The target was an Fn3-like domain-containing protein from Flavobacteriaceae, and the binder was a 91-residue minibinder.

The target sequence, possibly just one domain of the protein: MKTIVILLTTLVASIFNSSEKNVEYYQDCNAELAVEKDRSFKSADEDGASFTLILTNTSSKEATYTLSTRNLSEPCNNSYDKSTAANVNLNVSIQTNTLKGPSENKITLKSGQEYKFVVNVTVPKGTKYNTWSCIDVEAKSENCSAITKTRLSVFVPDPTEG

The starting binder: MKEIKVKVFVKEKNGKTFLVGEVNEEDVEDLSSEQIIALLKKAAEEYFKKNPSKKSKRFVGFSDDGEPLRIIYRVINPDGSLSKRGYVPLN

In silico complex, binder last:
């Protein structure tokens, strides 16, 4: 009869330990990507527009991120304008301040570390006026499948108005 | 480095624009895009309360002609010159 009691005690301890480890492991990949002052909407003219972004490693471990941008093909769905018109494609580039980085658009951050970078947007010649471009800015950790992203909204005004 | 002002204009469907208000740049310096839009909309609303004879629905975000309403703004530099144009759409 003593053997059955030992088995039950071991089983309970195993279940308890497994639950705690799973919770801690899932939080190691967290990151935050924000636009400085939440100024995610701008108008771009012949000089374009620039956005300052802040990447924060909110996980408990050091992480390396690859930064990228993607022009959206679907309409901007933002609170500023209810337009359903298709987006235009603008020229988008990331400007990082990496002095000795091993490759382009990569950054390694310690737990809790912040990193500021600039996204520059320019308007190609012949772009239709009074149109939108919505751009996702993405940060992907090398060790996680999740992508942290934020969205920029750029309006292309008619230079003859106003 | 003194005050820089932002003029707020409403564009009517006939293409005419008119000044509806001003805000100081320092009042918007730390605001988000949504907060700036709300401030500019409020300035234009107060203008239309004081000027009901204009009889325009543009500022409250209604349009029957299919053209989106916009607020046009320009920064007035301390030397009186105008900066580049910005646009804030109305919903």

The site on the target combined strands and loops. It offered aromatic surfaces at F41, Y80 and F155, a mostly polar stretch from K37 to D45, and an acidic tail running from P157 to G162.

Every structure and binding outcome here was predicted, with no affinity experiment behind it. Each variant was built on the best design so far, the baseline, and compared with it. Residues belong to the binder unless marked as the target's.

## Variant 1: I36P and K84L

The starting binder could not be placed reliably on the target, so its contacts were unknown. The first variant combined I36P in the first helix with K84L in a loop. It was predicted to bind more weakly and was dropped. Its placement stayed uncertain. Proline may have disturbed the helix, but the lost lysine could also have mattered.

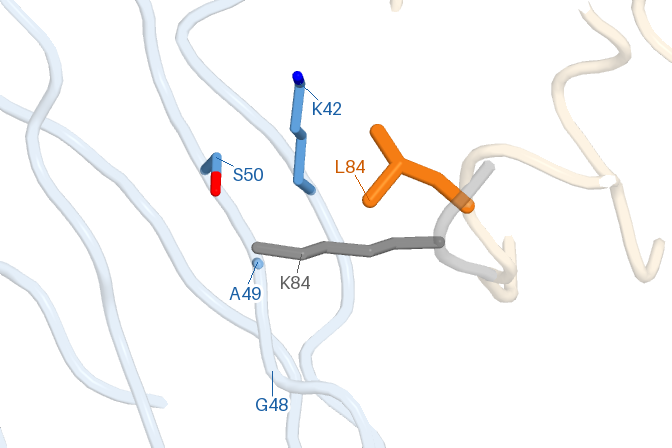
K84L near target K42, G48, A49 and S50, with the old binder laid onto the new pose, the old side chain gray, the new one orange and target residues blue. Here and below, any dashes link polar atoms that lie close in one sampled model; the text goes by what most predictions agree on, which may be fewer bonds.

## Variant 2: G61R

G61R put a long, positive side chain on a loop glycine with no known partner. Predicted binding was essentially unchanged, and the baseline stood. No dependable pose emerged to show what the arginine did.

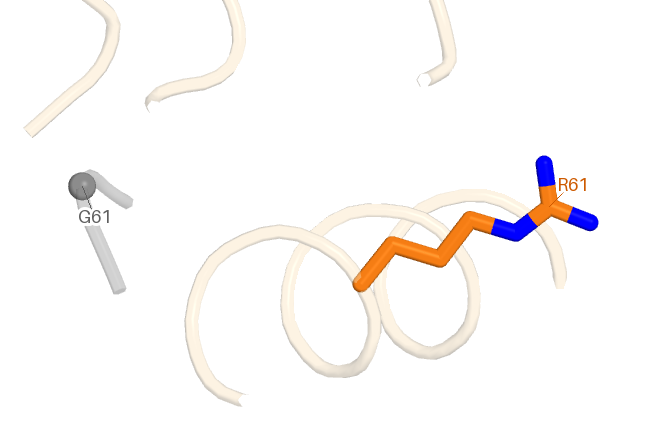
G61R, with the old binder laid onto the new pose and no target residue near enough to draw.

## Variant 3: S33D

In the first helix, S33D gave a negative charge to a small polar position whose contacts were unresolved. The mutation was predicted to be harmful. With the binding mode still unsettled, no contact could explain why.

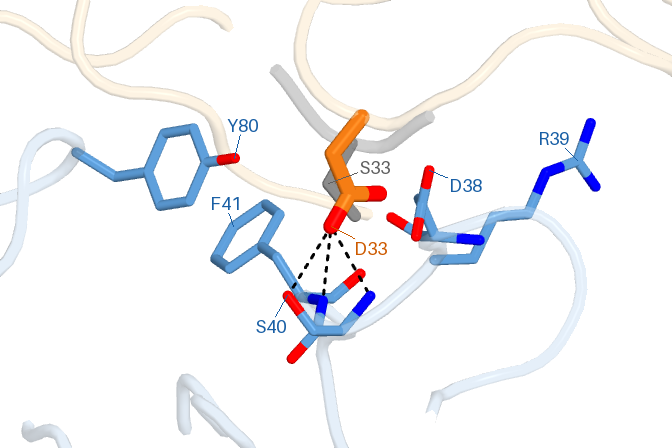
S33D with target D38, R39, S40, F41 and Y80.

## Variant 4: K84S

K84S shortened and neutralized the loop lysine, which had no established contacts. This was predicted to be harmless, though no improvement, and lysine stayed. The serine had no steady hold on the target. The charge here seemed dispensable at this stage.

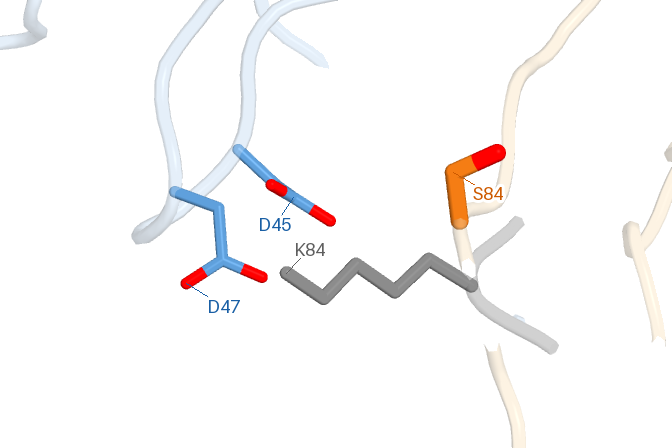
K84S with target D45 and D47.

## Variant 5: P89Q

In the fourth strand, P89Q exchanged a rigid proline, its partners unknown, for a flexible amide. The model saw neither gain nor loss, so proline remained. The binder still lacked a trustworthy position.

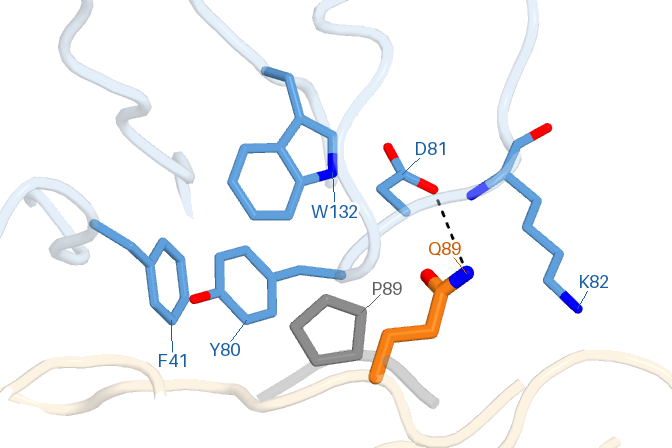
P89Q with target F41, Y80, D81, K82 and W132.

## Variant 6: S33I

S33I made the helix serine, still without defined contacts, branched and hydrophobic. The result was a predicted loss, again with no clear pose. Since aspartate and isoleucine both fared worse, this position may have preferred a small side chain.

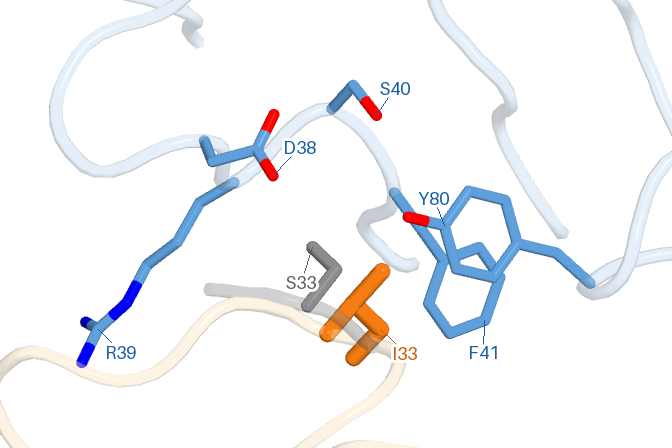
S33I with target D38, R39, S40, F41 and Y80.

## Variant 7: S32Y, G86L and L90H

Next came S32Y and L90H in loops and G86L in the fourth strand, all at positions without known partners. By the model, this variant was less likely to bind, so the starting design remained the baseline. The pose was too doubtful to point to any one mutation.

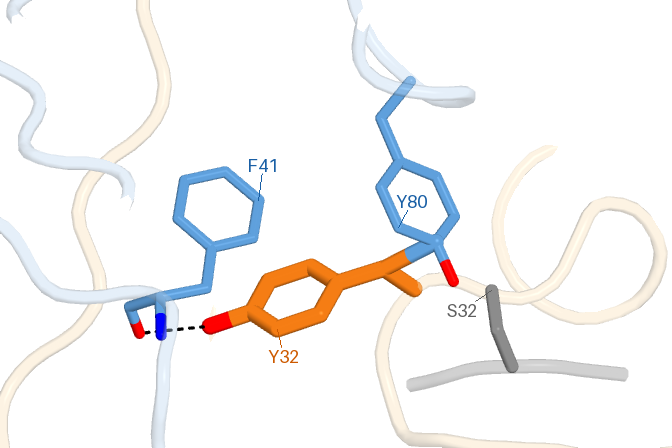
S32Y near target F41 and Y80, with the old binder laid onto the new pose.

## Variant 8: E22Y, E29D and R85K

E22Y placed an aromatic ring in the second strand, while E29D and R85K changed loop residues but kept their charges. None of the old residues had assignable contacts. This variant was predicted to bind far more tightly and became the baseline.

Now there was an interface to read. D29 made backbone hydrogen bonds to target K37 and R39, and a salt bridge with that same lysine. K85 hydrogen-bonded to the backbone of target P159 and E161, a plausible fit for a positive amine beside an acidic tail. Y22 made no lasting contact. Holding two separate parts of the site may have settled the binder, although no single mutation could claim the credit.

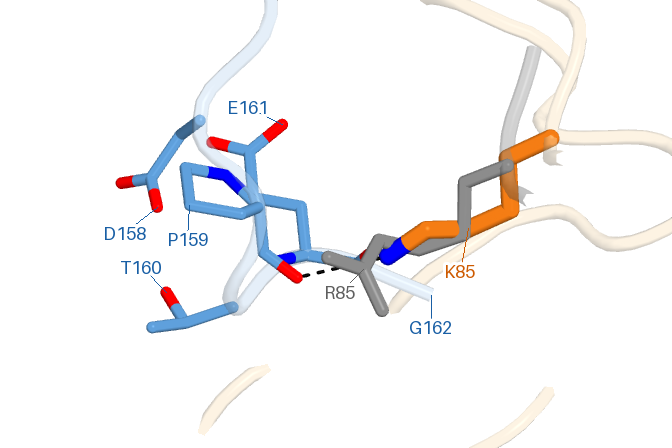
R85K with target D158, P159, T160, E161 and G162.

## Variant 9: V28I and E34L

V28I enlarged a loop residue with a backbone hydrogen bond to target R39, and E34L removed the charge from a helix residue resting against target Y80. A large predicted loss followed, and the pair was discarded.

Both new residues kept those contacts. Elsewhere, K11 shifted from target G162 to a salt bridge with target E161, F18 lost its contact with that glutamate, and D30 gained a salt bridge with target K37. These mixed changes did not clearly explain the loss.

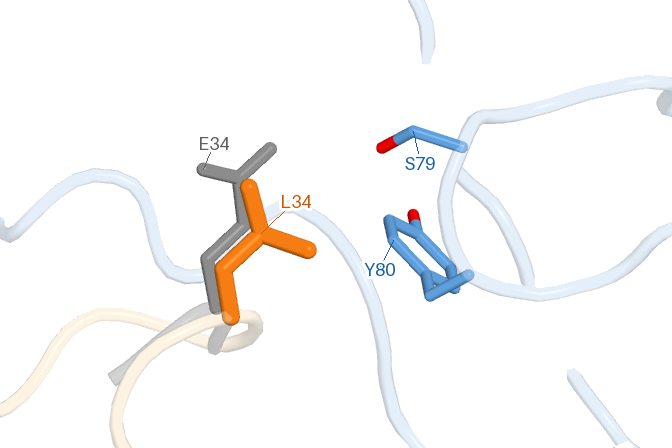
E34L with target S79 and Y80.

## Variant 10: I36Y

I36 only grazed target R39, and I36Y put a larger ring in its place. The mutation was predicted to be very harmful. The tyrosine found no stable partner, and K84 lost a salt bridge with target D45, although Y87 gained a backbone hydrogen bond to target S43. The extra bulk may have shifted how the binder sat.

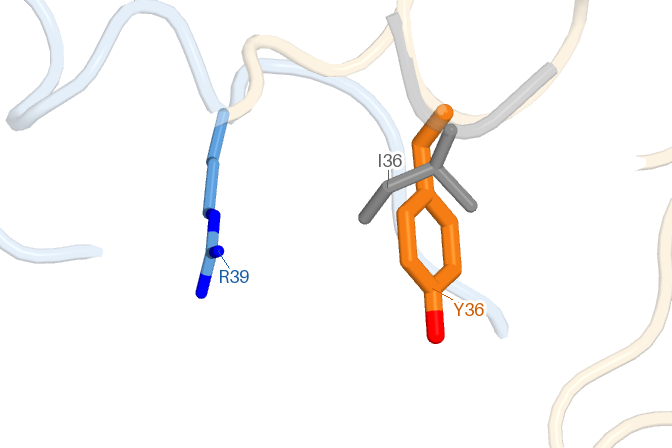
I36Y with target R39.

## Variant 11: Y87D and P89K

Y87D and P89K introduced charges into the fourth strand, where Y87 lay against target F155 and P157, and P89 against target F41 and Y80. The variant was predicted to bind far more weakly. It no longer had a reliable pose. Charged groups were probably poor substitutes for rings on these largely nonpolar surfaces, though the two effects were not separated.

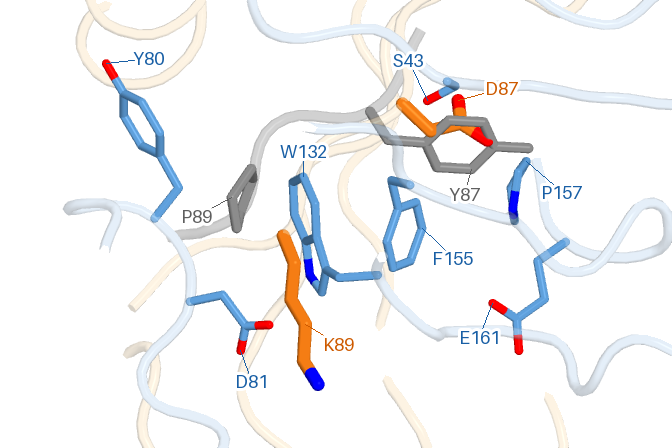
Y87D and P89K with target residues including Y80, W132, F155 and P157.

## Variant 12: I37L

I37L moved a branch point in a helix side chain that touched target F41 and Y80. By the model, binding became much less likely, and isoleucine stayed. Leucine reached target Y80 but not target F41, and K85 lost its hydrogen bond to target P159. As the two side chains are equally large and similarly hydrophobic, shape was the likely cause.

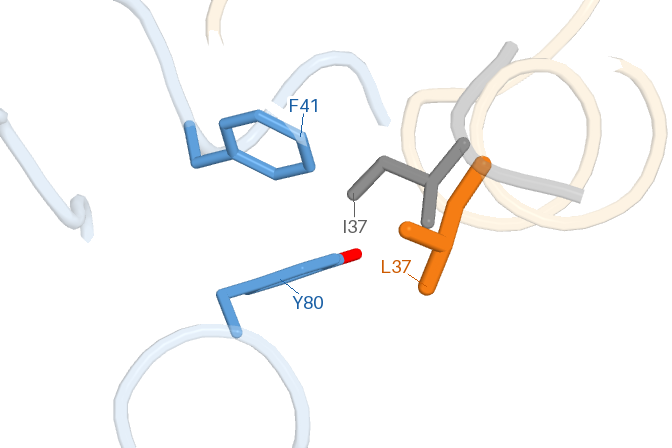
I37L with target F41 and Y80.

## Variant 13: V20Y

V20Y enlarged a second-strand valine that had no consistent contact with the target. It brought a predicted gain and was carried into the baseline.

The tyrosine reached target G162. K85 gained a hydrogen bond to that residue's backbone, and Y87 a backbone hydrogen bond to target S43. In exchange, K11 let go of target G162, and R70 lost a salt bridge with target E161. The longer ring probably gave the target's tail a surface to lie on.

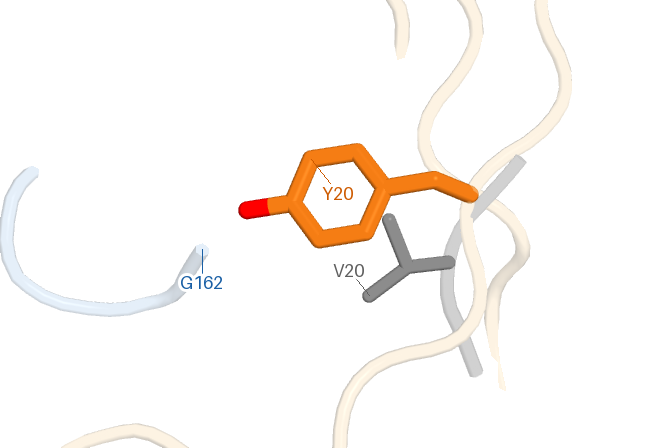
V20Y with target G162.

## Variant 14: D29E

D29E restored the original glutamate where aspartate had backbone hydrogen bonds to target K37 and R39 and a salt bridge to the former. The prediction hardly moved, and D29 was retained.

Glutamate kept the backbone bonds without the salt bridge. Meanwhile, target E161 lost a salt bridge with K16 and gained contact with V60. The backbone thus seemed to matter most at position 29, suggesting that E29D had not driven the earlier gain.

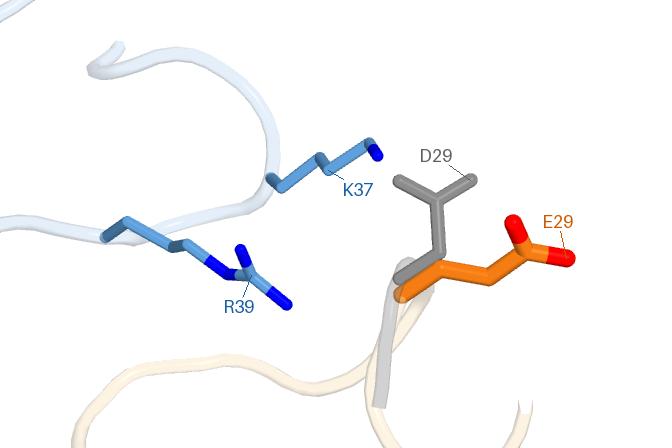
D29E with target K37 and R39.

## Variant 15: F62L, R70F and Y87R

F62L changed a loop residue with no steady partner, and R70F a third-strand residue touching target F155. Y87R replaced the ring that lay on target F155 and P157, in a residue also hydrogen-bonded to target S43 and E161. Together they were predicted to be very harmful and were not kept.

R87 preserved the packing and the backbone bond to target S43, and formed a hydrogen bond to target N130 and a salt bridge with target E161. P89 also reached target W132, but neither L62 nor F70 held the target. Losing the R70 contact or the tyrosine ring, or altering the binder's own packing, may have outweighed the new polar bonds.

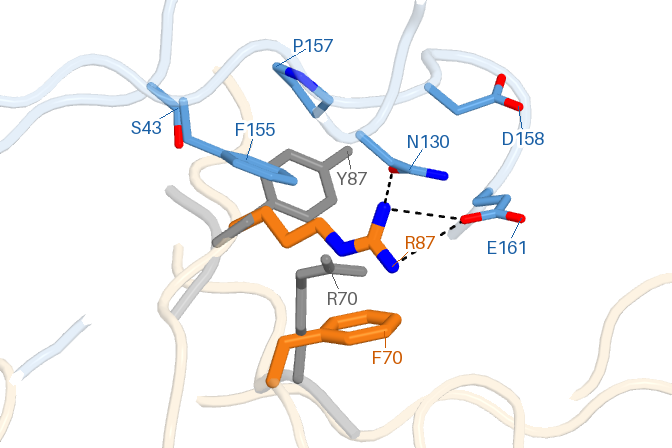
Y87R and R70F with target S43, N130, F155, P157, D158 and E161.

## Variant 16: F59Y and G86E

F59Y added a hydroxyl to a loop residue without a regular target contact, and G86E gave a side chain to a fourth-strand glycine that just brushed target S43. The pair was predicted to bind more tightly, and both mutations joined the baseline.

E86 settled against target K42 and S43, hydrogen-bonding to that serine's backbone and side chain, while Y59 remained unengaged. V60 gained contact with target E161, and S33 and I37 stopped packing against target F41, so that packing was apparently not essential. E86 was the likelier contributor, but it was never tested alone.

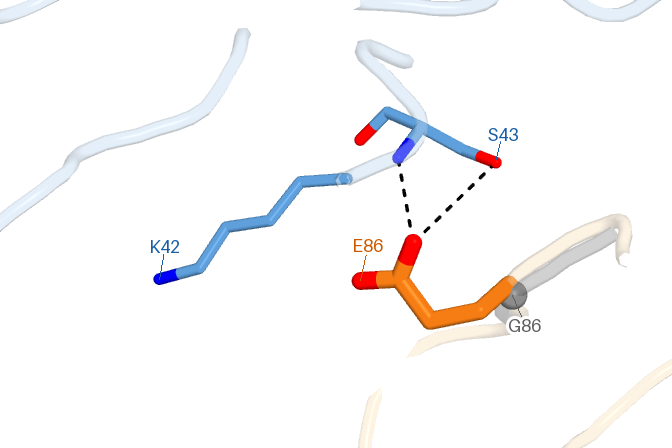
G86E with target K42 and S43.

## Variant 17: K16G, F18M and K85L

K16G and F18M altered the second strand, where K16 had no persistent contact and F18 leaned on target E161 and G162. K85L removed the loop amine bonded to the backbone of target G162. The predicted loss was large, and the baseline held.

G16 made no steady contact, M18 only skimmed target E161, and L85 touched target G162 without a hydrogen bond. E86 also lost contact with target K42, and Y87 its bond to target E161. A looser grip on the tail was a plausible cause, though glycine may also have weakened the strand.

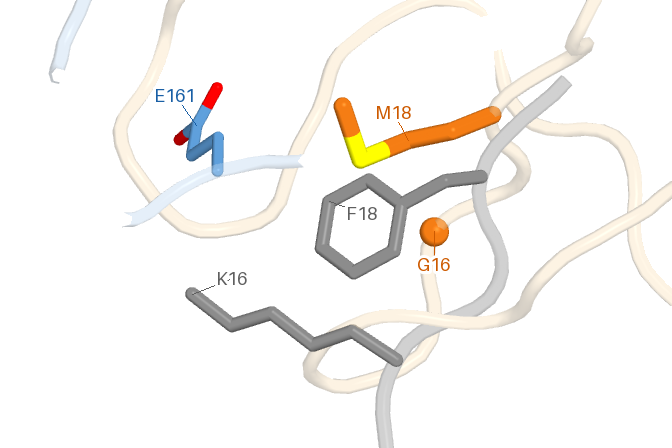
F18M and K16G near target E161, with the old binder laid onto the new pose.

## The final design and what this target wants

The best design was variant 16, carrying V20Y, E22Y, E29D, F59Y, R85K and G86E. It had a confidently modelled interface and was predicted to bind far more tightly than the start.

Its sequence: MKEIKVKVFVKEKNGKTFLYGYVNEEDVDDLSSEQIIALLKKAAEEYFKKNPSKKSKRYVGFSDDGEPLRIIYRVINPDGSLSKKEYVPLN

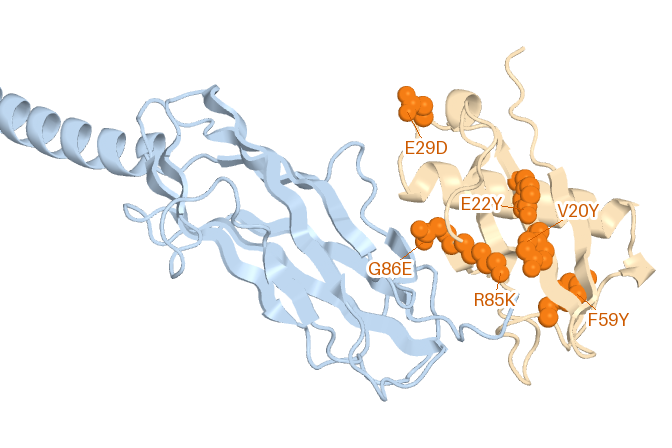
The final complex, with the target pale blue, the binder pale orange and side chains that differ from the start as orange spheres.

The predictions favored backbone hydrogen bonds from binder positions 28, 29, 31 and 33 to the target's K37 to R39 stretch. Either acidic residue served at 29, while serine did best at 33, in comparisons made before the pose settled. Target Y80 was met by P89 and I37, where isoleucine was much preferred to leucine.

Around the target's F155 and tail, the model favored aromatic rings at 18, 20 and 87, supported by R70 and a hydrogen-bonding lysine at 85. Nearby, it favored glutamate at 86 against target K42 and S43, with K84 pairing with target D45. Several of these preferences rested on grouped mutations, whereas tyrosine at 20 helped on its own.

The predictions argued against proline or a bulky ring at 36, the V28I and E34L pair, and combinations that put a charge at 87 or stripped the ring and amine from 18 and 85. Extra salt bridges were no guarantee of a predicted gain, and the model seemed to prefer well-fitted rings backed by hydrogen bonds to the target's backbone.